The target was a carrier domain-containing protein from Bacteroidota.

Target sequence: MQHRKRIAIYRALRKLGVPRDEITLASKFNKDLHFDEKDWICLLFLVESRLNISIDDAEIHPSDSIRDFVQLIEMGSQQKSFKS

Starting antibody Fv, numbered sequentially along each chain: VH: EVQLQQSGPELVQPGASVKISCKTSGYGPFVFQMHWVKQSHGKSLEWIGGINILRGRASYKQSFKDKATLTVDKSSSTAYMELNSLTSEDSAVYYCATDNGEYWGQGTLVTVSA VL: DILLTQSPAILSVSPGERVSFSCRASQSIGFDLHWFQQRINGSPRLLIEYADELQSGIPSRFSGSGSGTDFTLTINSVESEDIADYYCQQTYSRPYTFGSGTKLEIK

The two are predicted to dock like this:
């Protein structure tokens, strides 16, 4: 299930047009991926929809990294065992 | 369901330009990107480029960078591809497609006469 | 550019047979591989997204597998409506590329 959460984040970024080579754990949404406010809102929507979860906007910011976002999503819910 | 309606066939002379439209309509999932694909007669599909619908930012295959220009008009839900300086090698069917190809237009035949 | 090699170029089978389409990438592309069907005079139609995800509205006789460099599309019991060309596409790295296609014929 944690693997599925990372895949969902990856797919959302790709759907928004982020090149694969820019998707790294160190990448920051505003600085490195150049997200504006609309990009950010769309990212949250896509991840919420695909995972059927609710993301608290106060717990994540566009200045954060993909690592921070992954950690938030993985810590925010318990689901079935992940696959490798 | 989402439908992509492309403009009709074009018959043009060498050196001319053509602008193909792709209008999105219908009920369905939100579309974030529009891609353009070339299919020459009897040949495979070739990605030309894609455009982010919200930001209007386009990216291109290098061989099409000076050939194609991608734009969007959000108010009419229409994406455009302009092909310039046409030669017989540009004769093909051109498709628009969403994101990972979930929806495709019907194709636009471009014929460049000798 | 990432080359996708599809083999064979033509598959000729009887109705009800199991058929597999091969797509091989010139470098690892993870799971960023999609499968399309194109009937004569038709537009491409997405069958499988990200190697193994069957699209809504596509019959369950279609399935995809593979990762890295070797990918397979399978029809477990071919029907006459499956007569078409089949293409793989990678979206791992720009420019995105398609395979040369495999034509499915029904005897």
């Amino acid at each position: 299930m944690q693997h599925r959460k990372r895949i969902a984040i990856y797919r959302a970024l790709r759907k928004l047009g982020v090149p694969r080579d820019e998707i790294t754990l160190a990448s920051k949404f505003n600085k490195d991926l150049h997200f504006d406010e609309k990009d950010w809102i769309c990212l949250l929507f896509l991840v919420e929809s695909r995972l059927n979860i609710s993301i608290d906007d106060a717990e994540i910011h566009p200045s954060d990294s993909i690592r921070d976002f992954v950690q938030l999503i993985e810590m925010g819910s318990q689901q079935k065992s992940f696959k490798s | 369901e989402v439908q992509l309606q492309q403009s009709g066939p074009e018959l043009v002379q060498p050196g001319a330009s053509v602008k193909i439209s792709c209008k999105t309509s219908g009920y369905g999932p939100f579309v974030f990107q529009m891609h353009w694909v070339k299919q020459s007669h009897g040949k495979s599909l070739e990605w030309i480029g894609g455009i982010n619908i919200l930001r209007g930012r386009a990216s291109y295959k290098q061989s099409f960078k000076d050939k194609a220009t991608l734009t969007v008009d959000k108010s009419s839900s229409t994406a455009y591809m302009e092909l310039n300086s046409l030669t017989s090698e540009d004769s093909a069917v051109y498709y628009c497609a969403t994101d990972n190809g979930e929806y495709w237009g019907q194709g636009t035949l471009v014929t460049v006469s000798a | 550019d990432i080359l996708l090699t599809q083999s064979p170029a033509i598959l000729s089978v009887s109705p009800g047979e199991r058929v597999s389409f091969s797509c091989r990438a010139s470098q690892s592309i993870g799971f960023d591989l999609h499968w399309f069907q194109q009937r004569i005079n038709g537009s491409p139609r997405l069958l499988i997204e990200y190697a193994d995800e069957l699209q809504s509205g596509i019959p369950s006789r279609f399935s995809g597998s593979g990762s890295g460099t070797d990918f397979t599309l399978t029809i477990n019991s071919v029907e006459s409506e499956d007569i078409a060309d089949y293409y793989c596409q990678q979206t791992y790295s720009r420019p995105y590329t398609f395979g040369s296609g495999t034509k499915l014929e029904i005897k």

All structures and binding outcomes here came from computation, and none was measured.

The first variant changed VL F to Y at position 31, D to V at 32 and Y to Q at 92. F31 had rested against target I7 and Y10, D32 had engaged target Y10 and R14, and Y92 had hydrogen-bonded to target R20. The predicted verdict was a greatly impaired binder, so the starting design remained the template. No reliable pose emerged, leaving the cause uncertain.

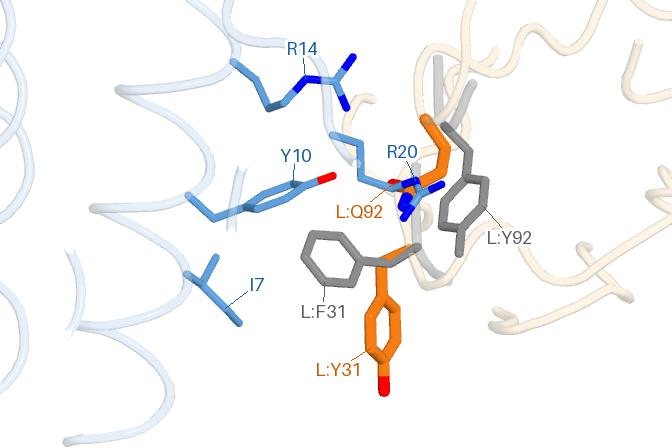
VL Y92Q and F31Y are laid onto the earlier pose near target I7, Y10, R14 and R20, with old side chains gray, new ones orange and target residues blue. The close-ups each come from a single predicted structure, whose polar contacts are dashed; a bond that most other predictions lack is treated as absent in the text.

Next came VH F to Q at position 32, L to T at 54 and D to E at 99. F32 had covered target K15, L16, C42 and L46, L54 had grazed C42, and D99 had formed a salt bridge with K15. The predicted outcome for binding was essentially no change, and the template stayed. Q32 kept only target L16, and T54 brushed D36. E99 lost the bridge, but VL E49 formed one to target K15, perhaps compensating.

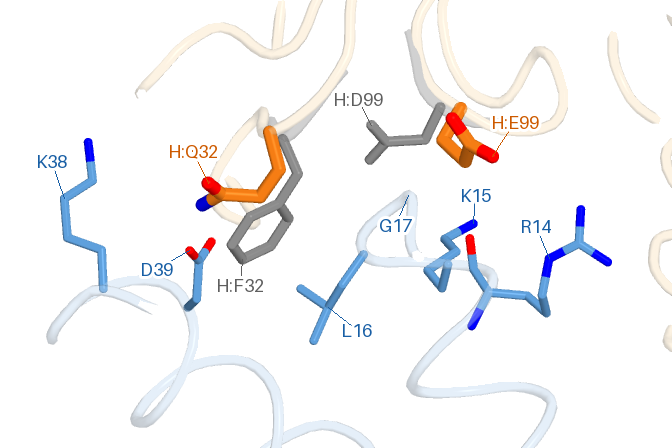
VH F32Q and D99E are shown near target K15, L16 and D39, with the old binder laid onto the new pose.

Another variant combined VH P to S at position 29 and F to I at 30 with VL E to V at 53. P29 had made no lasting contact, F30 had skimmed target K15, and E53 had paired with target R11. After these mutations, the binder showed a large predicted gain in affinity and became the template. S29 stayed clear, I30 met target F45, and V53 met target I7, as did VL Y50. VH E102 took over target R11, and VL E49 reached target R50. Added hydrophobic contact with R11 still paired may explain the gain, though no mutation was isolated.

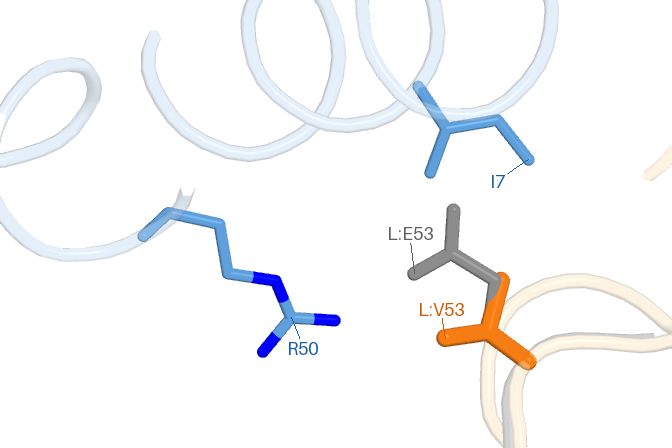
VL E53V is shown with target I7 and R50, the old binder laid onto the new pose.

On this template, VH L to M at position 54 and E to D at 102 joined VL T to L at 91. L54 had lacked a steady contact, E102 had bridged target R11 and K15, and the T91 backbone had hydrogen-bonded to target R14. The computed verdict was a much weaker binder. M54 grazed target C42 and L91 leaned on R14, while D102 held only K15. Aspartate, one carbon shorter, may have been unable to reach R11.

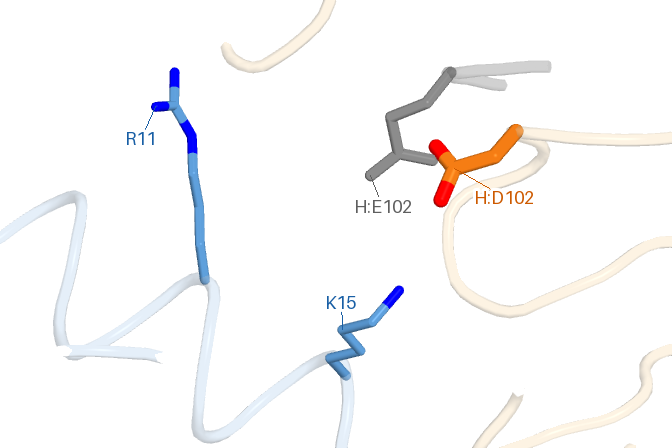
VH E102D is shown with target R11 and K15.

VH E to D at position 102 and VL T to L at 91 were then tried alone, replacing the same partners of target R11, K15 and R14. The predicted outcome was a steep decline. L91 kept the backbone bond, but D102 again missed R11, the pose shifted, and VL E49 lost target R50. VH M54 was therefore unnecessary for the drop.

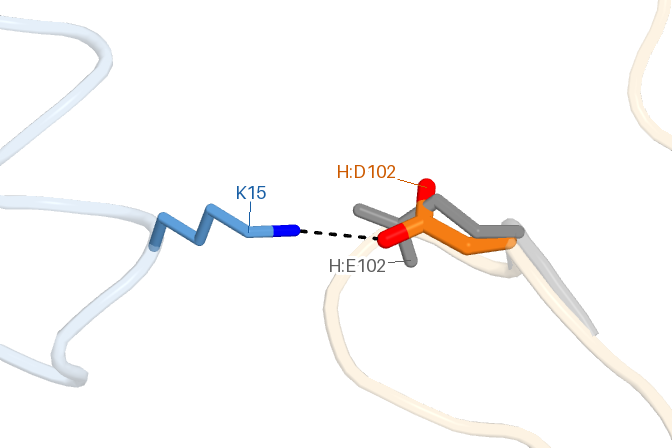
VH E102D is shown with target K15, the old binder laid onto the new pose.

The next mutations were VL D to E at position 52 and T to I at 91, where D52 had hydrogen-bonded to target H3 and T91 to target R14. The binder showed predicted parity with the template, which was retained. E52 lost its contact, while I91 kept the bond, as suits a backbone interaction. VH E102 also lost target R11, but new bonds from VH N52 and R55 to the target backbone may have offset this.

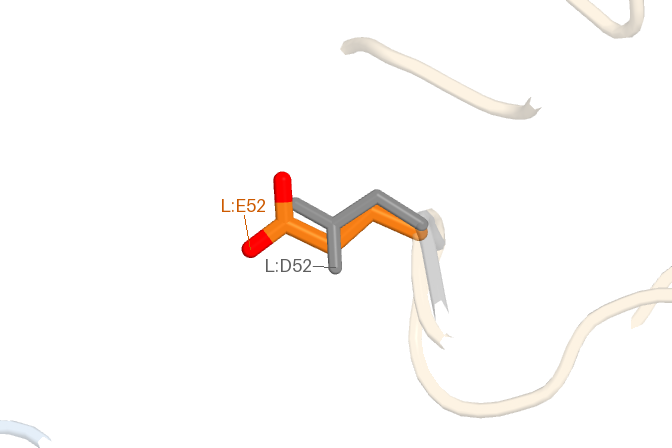
VL D52E is shown with the old binder laid onto the new pose and no target residue close enough to draw.

VL D to M at position 32 was paired with VL Y to W at 92. D32 had hydrogen-bonded to target Y10 and bridged R14, while Y92 had bonded to target R20 through both backbone and side chain. The modelled verdict was a severely impaired binder. M32 still lay against Y10, and W92 kept the packing and backbone bond to R20, but the polar side-chain interactions vanished. Nonpolar bulk apparently could not replace them.

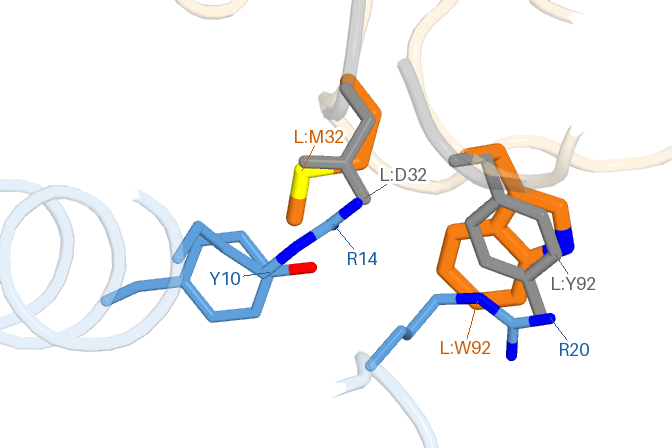
VL D32M and Y92W are shown with target Y10, R14 and R20.

VH E to D at position 102 then accompanied VL D to F at 52, altering the partners of target R11 and K15 and of target H3, respectively. The predicted outcome was a decline. F52 settled against target I7, while VL Y50 left it. D102 once more held only K15, supporting the idea that length mattered there.

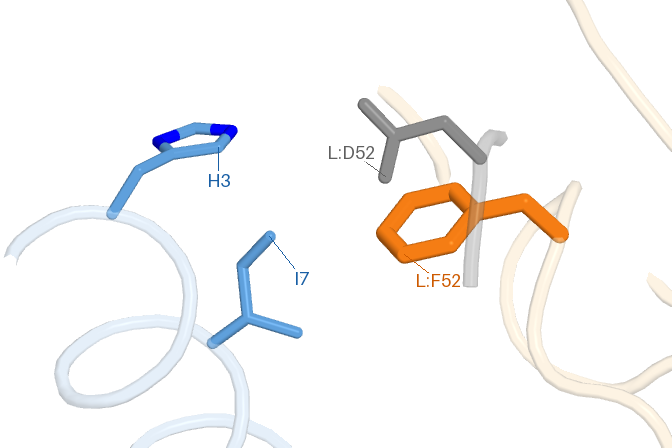
VL D52F is shown with target H3 and I7.

The following variant carried VH F to V at position 32, with VL Y to G at 50 and Q to G at 55. F32 had covered target K15, L16, C42 and L46, Y50 had spanned target I7, Y10 and R11, and Q55 had brushed target R50. Predicted affinity fell far below the template's. V32 kept only L16, neither glycine made steady contact, and VL D32 lost target Y10. Since glutamine at VH 32 had been tolerated in another combination, removing the Y50 ring was the stronger suspect.

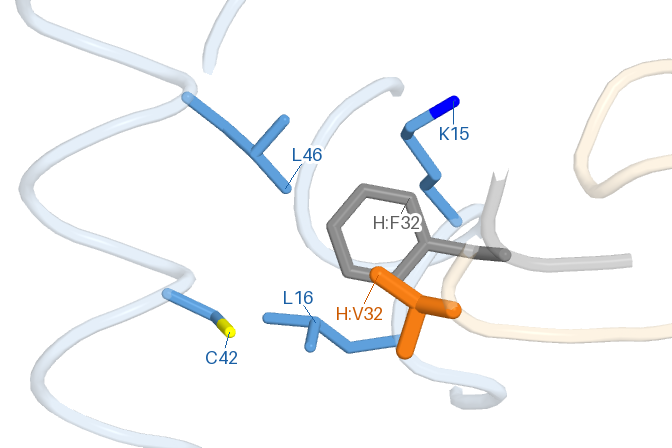
VH F32V is shown with target K15, L16, C42 and L46.

In VH, Q to G at position 33, R to Y at 55 and D to Y at 99 came together. Q33 had bonded to the backbone of target R14, R55 had bridged target D36 and D39, and D99 had bridged target K15. The predicted verdict was a far poorer binder. In a shifted pose, G33 grazed target G17, Y55 met L33, and Y99 met G17 and P19. These contacts probably could not make up for the lost charge pairing.

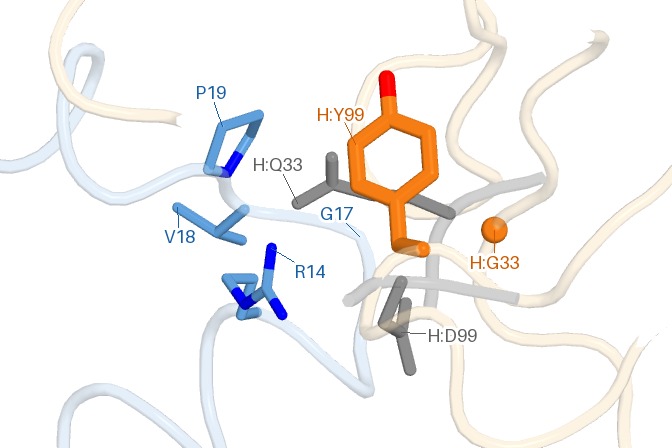
VH D99Y and Q33G are shown with target R14, G17, V18 and P19, the old binder laid onto the new pose.

VL Y to I at position 50 and D to L at 52 replaced the ring over target I7, Y10 and R11 and the hydrogen bond to target H3. The computed outcome for binding was a sharp decline. No dependable pose was found, although the result again fitted a need for the broad ring at VL 50.

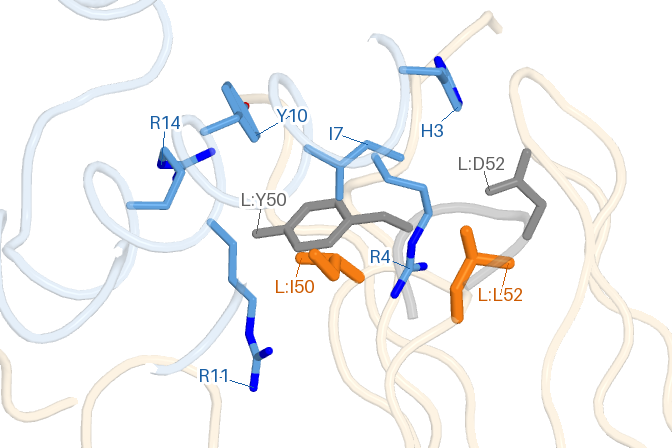
VL Y50I and D52L are shown near target H3, I7, Y10 and R11.

VH R to Q at position 55 was combined with VL D to E at 52. R55 had paired with target D36 and D39, and D52 with target H3. The binder showed a large predicted loss in affinity. Q55 only brushed D39, E52 had no stable partner, and bridges to target R11 and R50 disappeared elsewhere. As E52 had appeared in a neutral variant, losing the positive charge at VH 55 was the likelier cause.

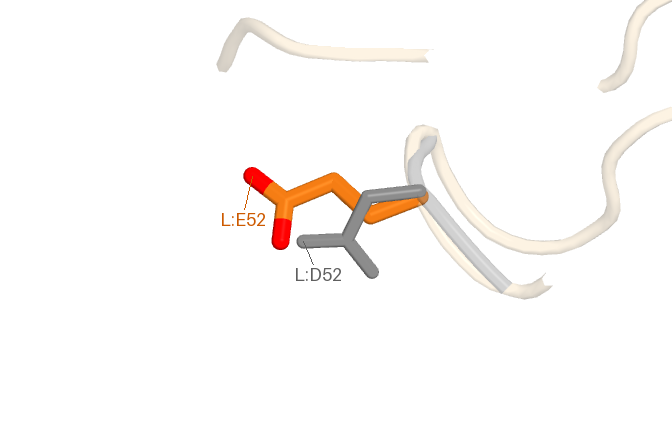
VL D52E is shown with the old binder laid onto the new pose and no target residue within drawing range.

Then came VL F to Y at position 31 and Y to T at 92, at the contacts with target I7 and Y10 and with target R20. The predicted verdict was a greatly weakened binder. As in the first variant, no trustworthy pose emerged, here even with VL D32 intact. Either an added hydroxyl beside I7 or the missing ring at R20 could have been responsible.

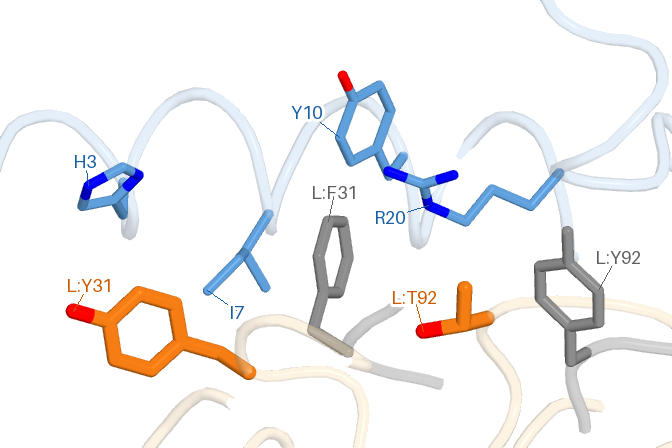
VL Y92T and F31Y are shown with target H3, I7, Y10 and R20.

VH R to K at position 55 was tried with VH N to F at 100. R55 had bridged target D36 and D39, whereas N100 had no consistent contact. The predicted outcome was an improvement, and this variant became the template. K55 kept the bridge to D39, and F100 lay against target R14. Aromatic rings pack well against arginine, so the pair plausibly added contact while preserving a useful charge.

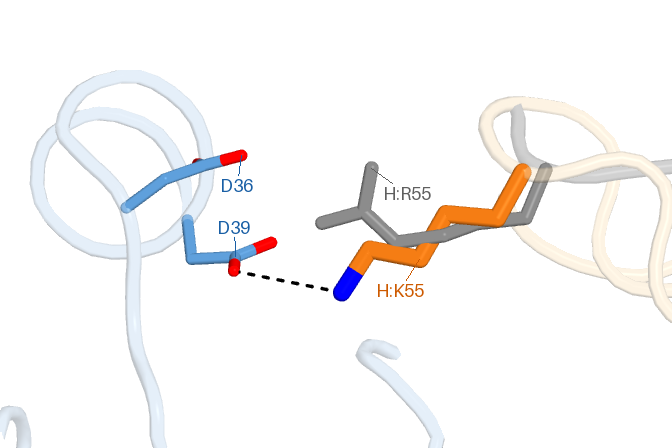
VH R55K is shown with target D36 and D39.

The next variant took VH F to Q at position 100 and VL E to W at 49. F100 had rested on target R14, and E49, a framework residue, had bridged target R11 and R50. Computed affinity dropped far below the template's. Q100 only skimmed R14 and K15, W49 found no steady partner, and VH E102 lost R11. Both the lost ring and the lost charge may have contributed.

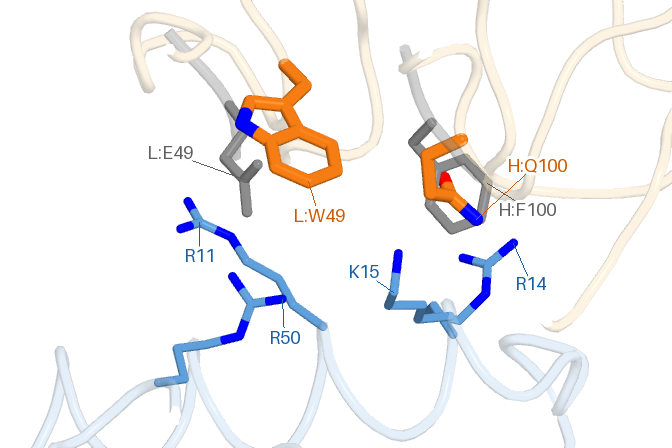
VH F100Q and VL E49W are shown with target R11, R14, K15 and R50.

VH L to M at position 54 and VL T to L at 91 followed. L54 had made no lasting contact, and the T91 backbone had bonded to target R14. The predicted verdict was an improved binder, adopted as the template. M54 reached target K38, L91 kept the backbone bond, and VL V53 settled on target I7. The added packing apparently outweighed the lost side-chain hydrogen bonds of VL Y92 and Y96. This also pointed to VH D102 as the liability when these mutations first appeared, although the template had since changed.

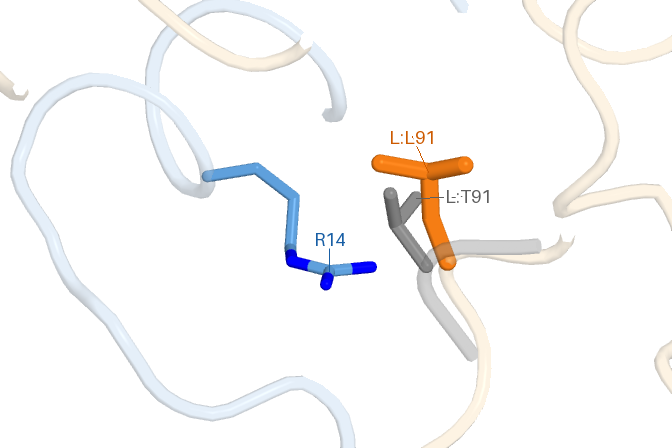
VL T91L is shown with target R14.

In VL, L to F at position 91, Y to M at 92 and Y to A at 96 were combined. L91 had bonded to target R14 and Y96 had grazed it, while Y92 had lain against target R20 with a backbone bond. The predicted outcome was a decline. F91 kept its bond, but M92 kept only the packing, and A96 lost contact. VL E49 also lost target R11, so the cause may have extended beyond this loop.

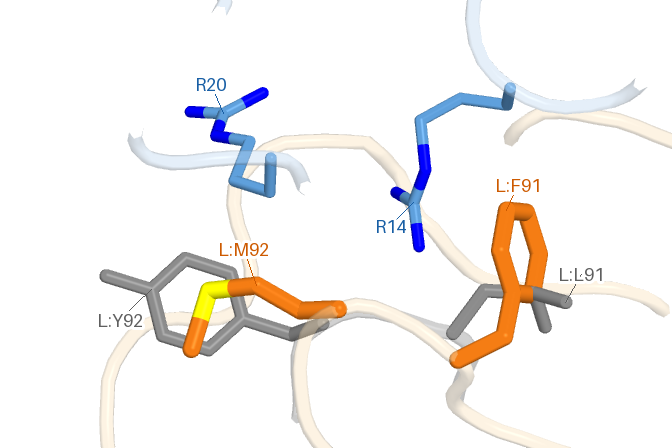
VL Y92M and L91F are shown with target R14 and R20.

VH F to Y at position 100 was paired with VL E to R at 49, replacing the ring on target R14 and the acid bridging target R11 and R50. The binder showed a large predicted loss in affinity. Y100 kept the packing and added a bond to the R14 backbone, but R49 put a positive charge beside R50, and VH E102 lost R11. Charge repulsion was the likeliest explanation.

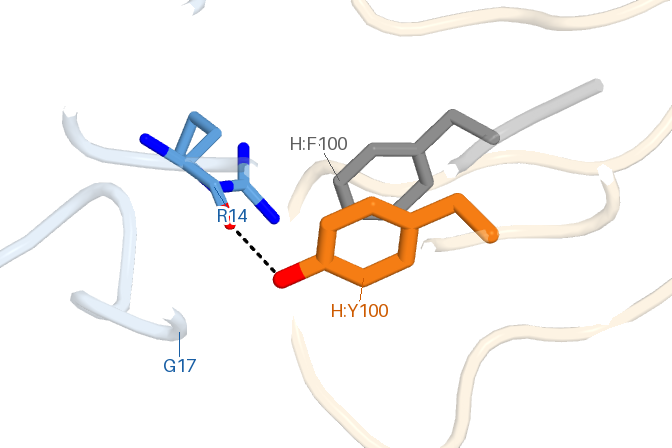
VH F100Y is shown with target R14 and G17.

The best design, predicted to bind far better than the start, carried VH P29S, F30I, L54M, R55K and N100F with VL E53V and T91L.

Final sequence: VH: EVQLQQSGPELVQPGASVKISCKTSGYGSIVFQMHWVKQSHGKSLEWIGGINIMKGRASYKQSFKDKATLTVDKSSSTAYMELNSLTSEDSAVYYCATDFGEYWGQGTLVTVSA VL: DILLTQSPAILSVSPGERVSFSCRASQSIGFDLHWFQQRINGSPRLLIEYADVLQSGIPSRFSGSGSGTDFTLTINSVESEDIADYYCQQLYSRPYTFGSGTKLEIK

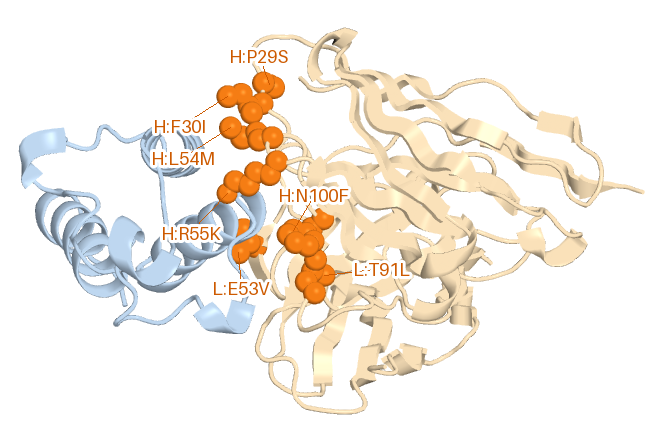
The final complex is shown with the target pale blue, the binder pale orange and the side chains that differ from the start as orange spheres.

The predictions favored acids facing the target's basic surface: VL E49 at R11 and R50, VL D32 at R14, VH D99 at K15, and the longer glutamate at VH 102 spanning R11 and K15. Near target D39, they favored lysine or arginine at VH 55.

They also favored aromatic rings, with VL F31 and Y50 over target I7 and Y10, VL Y92 on R20 and VH F100 on R14. Nonpolar side chains at VL 53 and VH 54 suited target I7 and K38. VH F32 and VL D52 contributed contacts but looked more replaceable, and VL 91, bonding through its backbone, accepted leucine or isoleucine.

Most of these preferences were inferred from combined mutations. On that evidence, the predictions argued against shortening VH E102, neutralizing VL D32 or VH 55, replacing VL Y50 or Y92, and removing or reversing the charge at VL 49.